Side-chain replacements in a minibinder against a Nudix hydrolase domain

A tryptophan in a surface loop marks this site on a Nudix hydrolase domain-containing protein from Bacillales. Phenylalanines, prolines and a valine extend the nonpolar surface, alongside glutamines and charged residues. All structures and binding effects described here come from computation, and none has been measured in a laboratory.

Target sequence: MGMSDYYKDLREKIGNQLIFMPSVAGIIRNEQDFILFGRKHQEALWGLVAGAIELGESPAEAMTREAKEETGLDIVPERIIGVYGGKERRYTYSNGHQVEYLTIVFECRVISGELDRENDEFAELVFFPEDQLPPMALKYPEHIFIKANGERALF

Starting binder, 81 residues: MRYYLEGVDVITVQEFEQDGHTRWLVIIYFTDSKGKRKGLALVAKKKPTEAALAKVAAFMKRNKDNSDHRALLRAIARLLQ

Folding the sequences together gives this model.
Amino acid sequence: MGMSDYYKDLREKIGNQLIFMPSVAGIIRNEQDFILFGRKHQEALWGLVAGAIELGESPAEAMTREAKEETGLDIVPERIIGVYGGKERRYTYSNGHQVEYLTIVFECRVISGELDRENDEFAELVFFPEDQLPPMALKYPEHIFIKANGERALF
Amino acid sequence: MRYYLEGVDVITVQEFEQDGHTRWLVIIYFTDSKGKRKGLALVAKKKPTEAALAKVAAFMKRNKDNSDHRALLRAIARLLQ
Repeated sequence: MGMSDYYKDLREKIGNQLIFMPSVAGIIRNEQDFILFGRKHQEALWGLVAGAIELGESPAEAMTREAKEETGLDIVPERIIGVYGGKERRYTYSNGHQVEYLTIVFECRVISGELDRENDEFAELVFFPEDQLPPMALKYPEHIFIKANGERALF
Repeated sequence: MRYYLEGVDVITVQEFEQDGHTRWLVIIYFTDSKGKRKGLALVAKKKPTEAALAKVAAFMKRNKDNSDHRALLRAIARLLQ
């Protein structure tokens, strides 16, 4: 269930055809610089808080909305770590839908809220030390998980 | 695999492959004295034994309010070696 009315309408017209999916993902750090990952219900692999950018949203608004909806946390996106796309970002869902993600990865800081560890989206939500990462559903370059004071986005 | 042990809410252990090596994701779920639910996660290089996990649970019972989570994880890693 995470499909917008826009996405549903699009799929009714094009079926399983490959589409671009503009999206955001968050490196959400707590006060100890551990990184938040979630495991969805009935899945073994973990992922970042992430989601599609909805029509009318800026990427920062999408990042804040996804974090609140998926985790209960209020976060601030502090910088863009990088923008990632291409063939290695393709995914085919079990229903046959095909997407190629264009993902803006934000570094984010928790500002308030209580982590909703059990919700409709995630069966588990845990902060991991950056050198103890869980097995991942999607591959990201390792450098996005390293805390840095860099000012430049990567791609 | 889930382990219900005195001192914690639950410890989960998940086997996975990393760079051609078998690893175990260990997550310790516990509740502090204020009732806040928390978790600590680490990756072990050897399969944890139930005896080692019981030692981890006993350690966490004494440390449920310690906010220095990196120090806690170092201690837990030593118990799991």

The binder meets the target with strands 2, 3 and 4, a loop and helix 2. Each trial is compared with the baseline, the best design up to that point.

Trial 1 pairs Q14H in strand 2 with Y29I in strand 3, and predicted binding suffers badly. In the baseline, Q14 hydrogen bonds to the backbone of target A44, while Y29 bonds to target E124 and rests against V126. Isoleucine lacks tyrosine's hydroxyl, but the variant cannot be placed reliably, and either replacement could be responsible.

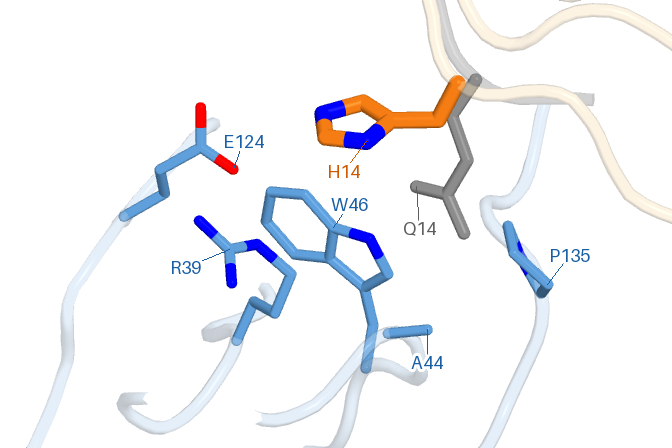
Q14H near target A44 and W46, with the old side chain gray, the new one orange and target residues blue. In every panel, a dashed line is a polar contact in that particular model; a bond that most other predictions lack is treated as absent in the text.

The Q14F and V43D variant of trial 2 is expected to bind far less tightly than the baseline. No dependable complex emerges. Phenylalanine cannot supply glutamine's side-chain hydrogen bond, and aspartate puts a charge where V43, in strand 4, lies against target Q132. Both are plausible costs.

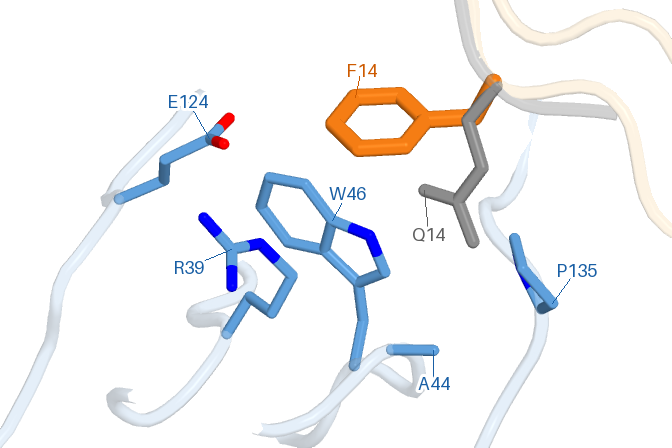
Q14F, laid onto the baseline pose, near target A44 and W46.

Trial 3 examines Y29D with S67K, and the computed result is a gain. D29 trades the tyrosine's contacts for a salt bridge to target R117, despite sitting near the like charge of target E124. In the loop, K67 keeps serine's backbone hydrogen bond to target Q32. The credit cannot be divided, and both replacements enter the baseline.

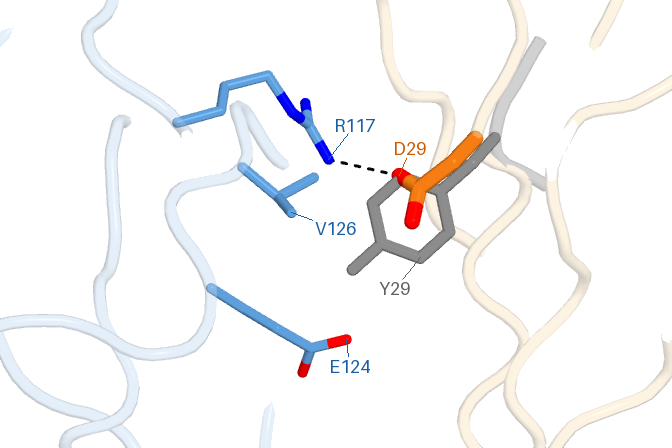
Y29D with target R117, E124 and V126.

For K38Q with R70L, in trial 4, the predicted verdict is much worse binding. K38, in strand 4, only grazes target R117. R70, in helix 2, hydrogen bonds to target Q32, lies against F34 and pairs with E130. Losing arginine's polar tip seems the likelier cost, although the variant's position is uncertain and neither change is isolated.

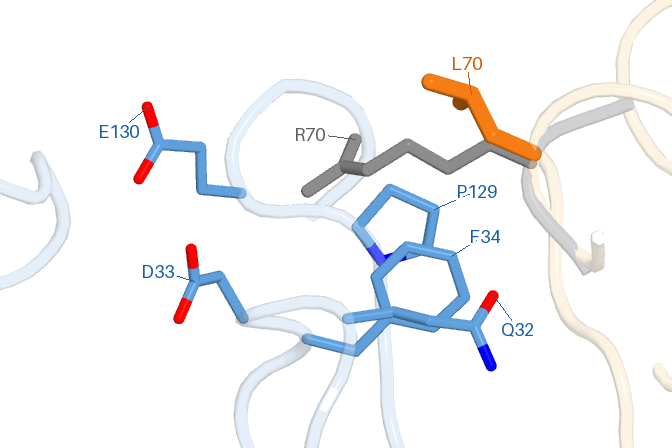
R70L with target Q32, F34 and E130.

Engineered into the baseline in trial 5, L25G and K36L greatly loosen modelled binding. L25, in strand 3, nestles against target W46, F128 and P134, and K36, in strand 4, forms a salt bridge with target E114. The variant gives up both a nonpolar side chain and a charge, which may explain why it finds no convincing fit.

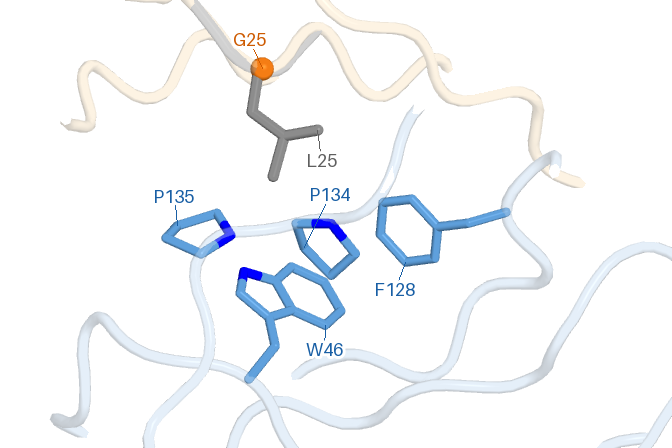
L25G, laid onto the baseline pose, with target W46, F128 and P134.

In trial 6, modelling suggests that F16W with D29G severely hinders recognition. The new contacts cannot be read with confidence. Tryptophan may be too large where F16, in strand 2, meets target P135, while glycine removes the salt bridge to target R117 and generally destabilizes strands.

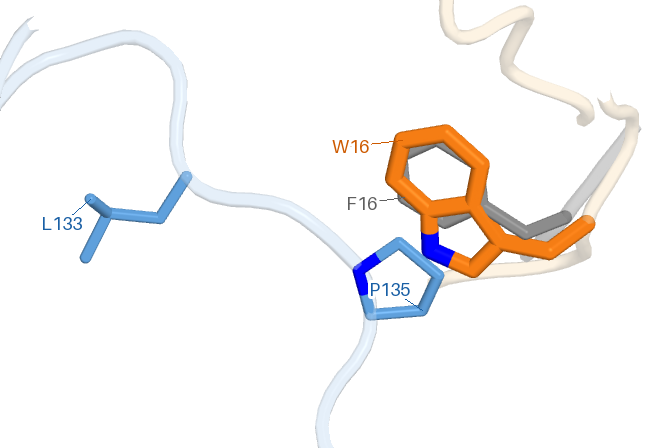
F16W beside target L133 and P135.

Trial 7 makes R2K, which looks neutral for predicted binding. Neither side chain at this strand 1 position keeps in touch with the target, and the charge is conserved. The baseline retains R2.

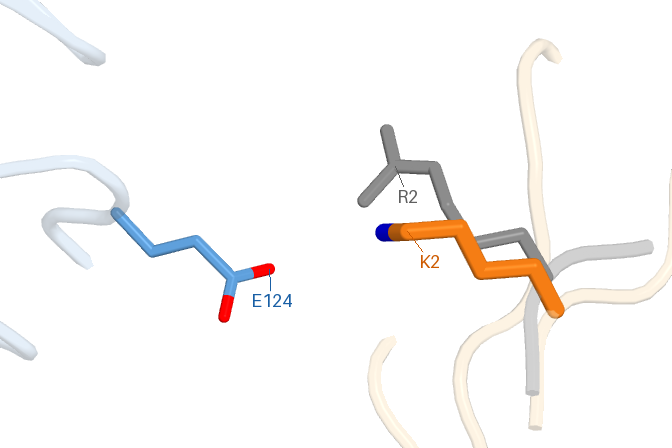
R2K with target E124.

The R2Q and A41R variant of trial 8 is predicted to bind much more weakly. No clear binding arrangement results. R2 has no lasting target contact, whereas A41, in strand 4, sets its methyl group against target F128. Crowding by a long, charged arginine is a reasonable inference, though R2Q is not tested alone.

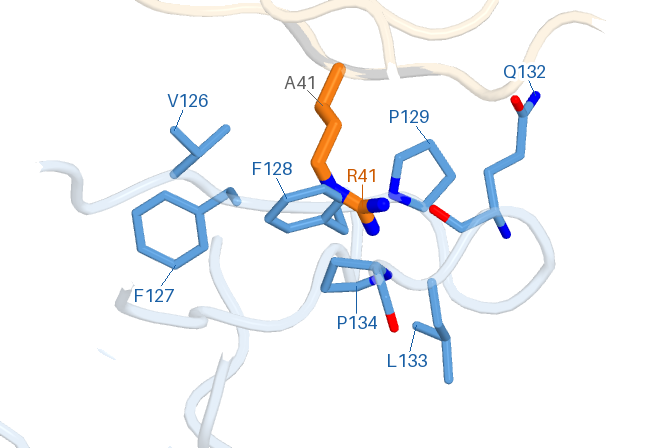
A41R, laid onto the baseline pose, with target V126, F128 and P129.

Trial 9 examines L73Y, and the result is a large predicted loss. L73, in helix 2, fits against target F34 and P129, and this replacement alone leaves the binder without a reliable placement. The space probably cannot accommodate a larger, rigid ring with a polar tip.

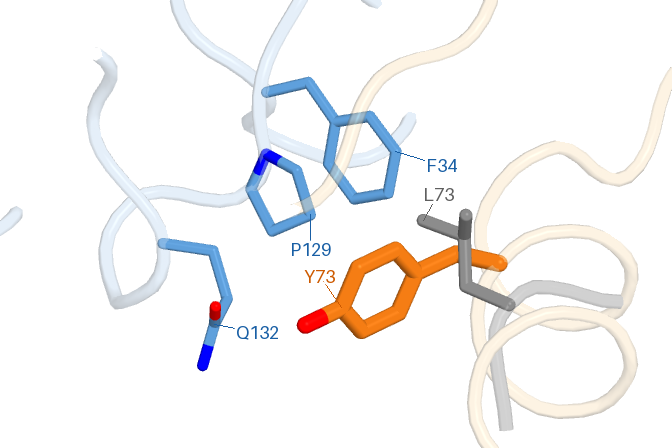
L73Y with target F34, P129 and Q132.

For K38H, in trial 10, the computed verdict is improved binding. Histidine, like lysine, only brushes target R117, and the salt bridge from binder K36 to target E114 disappears. These contacts do not explain the gain. H38 joins the baseline.

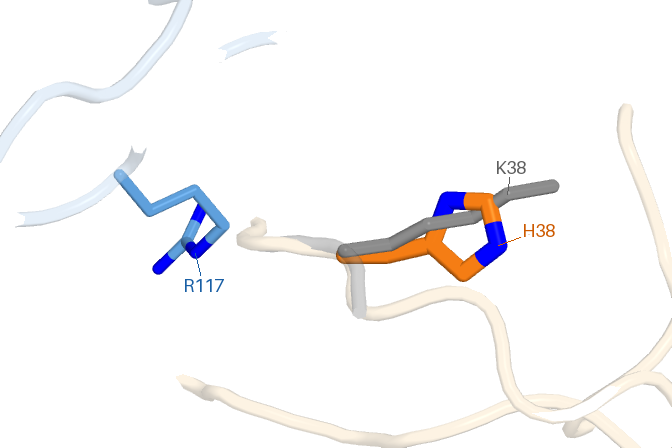
K38H beside target R117.

Introduced in trial 11, R70Y sharply loosens predicted binding. Tyrosine still lies against target F34, but the hydrogen bonds to Q32 and the salt bridge to E130 are gone. Together with the earlier leucine variant, this suggests that nonpolar contact alone is insufficient at binder position 70.

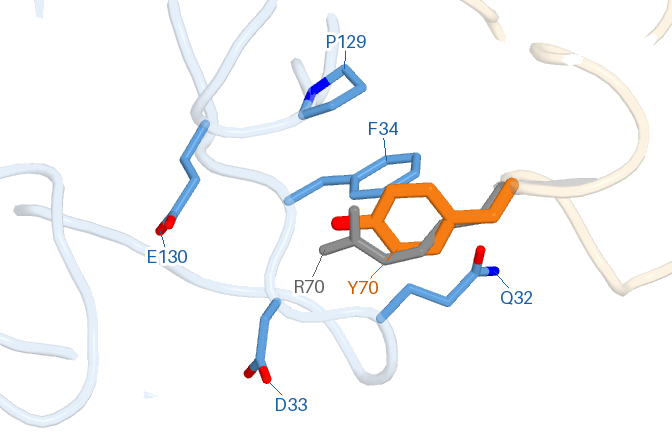
R70Y with target Q32, F34 and E130.

In trial 12, modelling suggests that Q18R with D29Y enhances recognition. Q18, in strand 2, has no consistent partner, but the longer arginine hydrogen bonds to the backbone of target L133 and P134. The restored Y29 gives up the bridge to target R117, replaces a likely repulsion from E124 with a hydrogen bond, and covers V126 again. Either change could help, and both are carried forward.

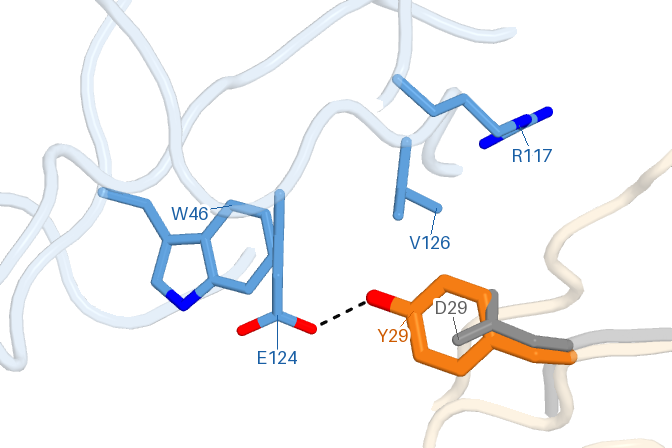
D29Y with target R117, E124 and V126.

Trial 13 combines F16V with H69S, which appears to hurt predicted binding. V16 still touches target P135. In helix 2, S69 keeps the backbone bond to target Q32 and the contact with F34, but no longer leans on Q32. Binder R18 also loses its bond to target P134, and binder L42 its contact with target Q132. The smaller side chains may fill the interface less well.

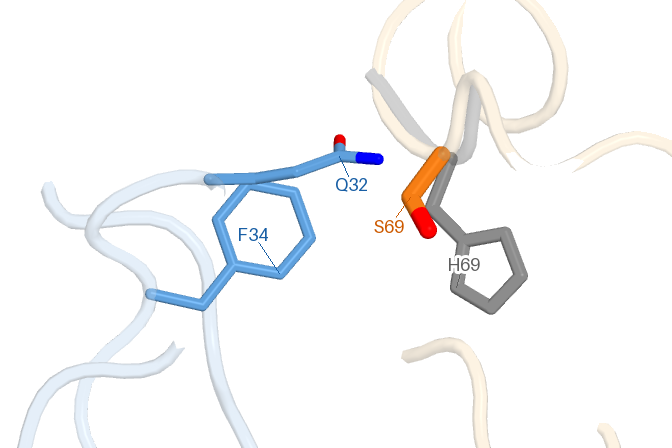
H69S with target Q32 and F34.

The I27V and A41P variant of trial 14 is expected to bind about as well as the baseline. In strand 3, the shorter V27 keeps target V126 but loses W46. P41 extends alanine's contact with target F128 to V126 and P129. Loss and gain may cancel, and neither replacement is kept.

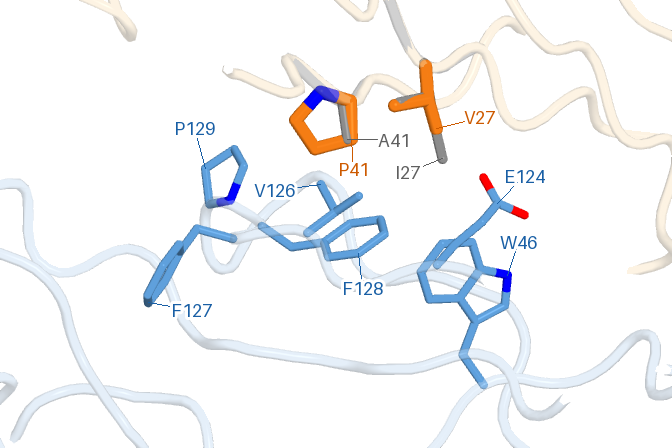
A41P and I27V with target W46, V126, F128 and P129.

Trial 15 examines D68N with H69Y, and the computed result is parity. Binder loop residue 68 loses only a glancing contact with target Q32. Y69 lacks histidine's backbone hydrogen bond but still rests against target Q32 and F34, so either ring seems to serve. The baseline stands.

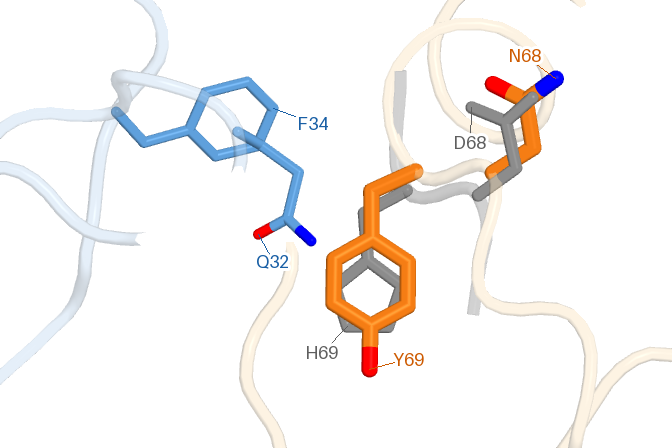
H69Y and D68N with target Q32 and F34.

For Y29H, in trial 16, the predicted verdict is steady binding. Histidine preserves the hydrogen bond to target E124, which may suffice without the V126 contact. The salt bridge from binder R70 to target E130 also lapses at no evident cost. Y29 stays.

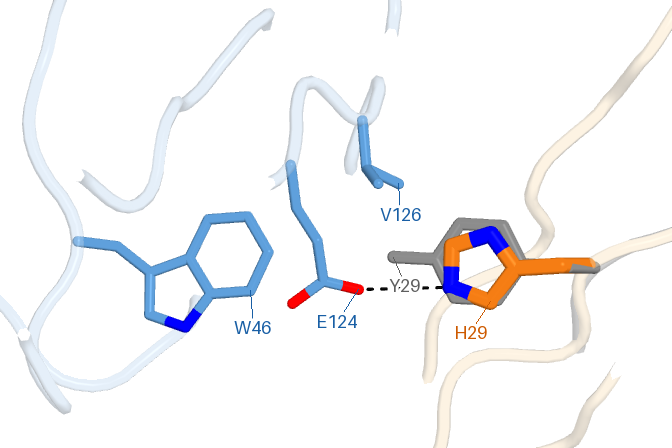
Y29H with target W46, E124 and V126.

Built into strand 4 in trial 17, G39S and V43I preserve modelled binding. Serine, like glycine, only skims target V126 and F127. Isoleucine, branched like valine, keeps both the backbone bond and the packing with target Q132. Neither is adopted.

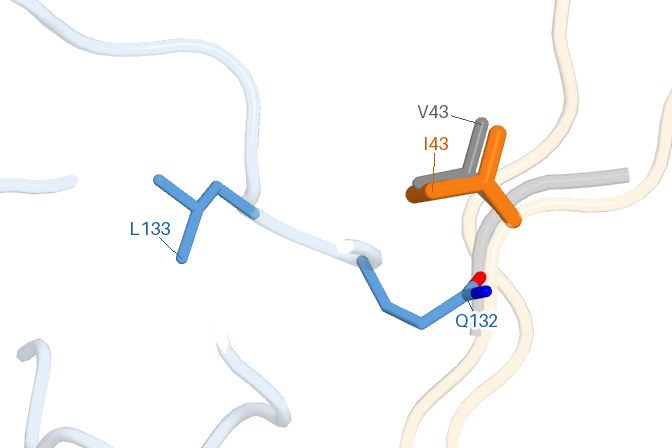
V43I with target Q132 and L133.

In trial 18, modelling suggests that V43I with N66S leaves recognition about the same. I43 again reproduces valine's contacts with target Q132, and binder loop residue 66 has no regular partner in either form. The baseline is unchanged.

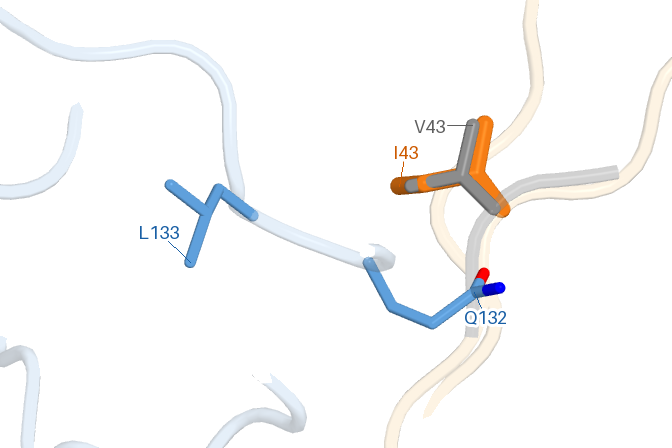
V43I beside target Q132 and L133.

Trial 19 makes K67Q, and predicted binding seems unaffected. The hydrogen bond to target Q32 comes from the binder's backbone, so serine, lysine and glutamine can all provide it. K67 remains.

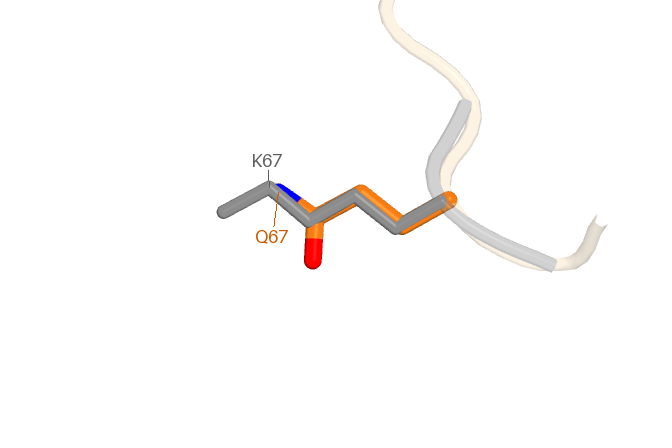
K67Q, with no target residue near enough to be drawn.

The best design overall is the baseline set in trial 12, which is predicted to bind far better than the start. It carries Q18R, K38H and S67K, with position 29 back at tyrosine.

Final binder: MRYYLEGVDVITVQEFERDGHTRWLVIIYFTDSKGKRHGLALVAKKKPTEAALAKVAAFMKRNKDNKDHRALLRAIARLLQ

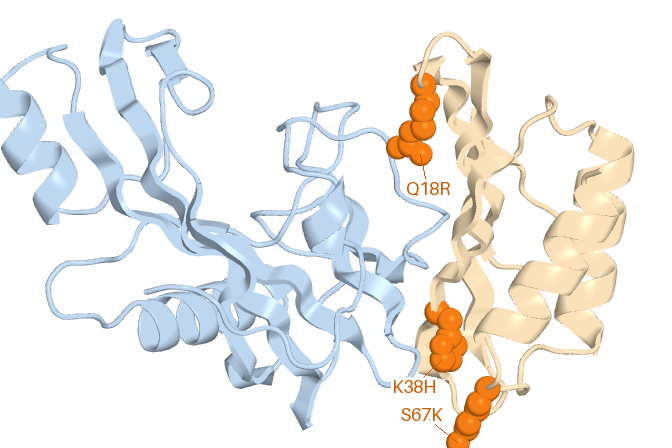
The final complex, with the target pale blue, the binder pale orange and side chains that differ from the start as orange spheres.

The predictions favor a binder that covers this target's nonpolar surface with closely fitting side chains. Binder L25, I27 and A41 together cover target W46, V126 and F128, binder F16 meets target P135, and binder L73 sits against target F34 and P129. Position 41 suits a compact residue, position 43 accepts valine or isoleucine, and position 69 accommodates a histidine or tyrosine ring.

The favored polar contacts come from arginine at 70, engaging target Q32 and E130, and tyrosine or histidine at 29, facing target E124. Q14 and R18 reach the target's backbone, although their support comes only from paired replacements. Histidine is preferred to lysine at 38 for reasons the contacts leave open, while positions 2 and 66 to 68 tolerate modest polar changes.

The clearest things to avoid are tyrosine at 70 or 73, each very costly to predicted binding on its own. With less certainty, the paired trials also argue against glycine at 25 or 29, a charge at 41 or 43, a ring at 14, and a change of size at 16.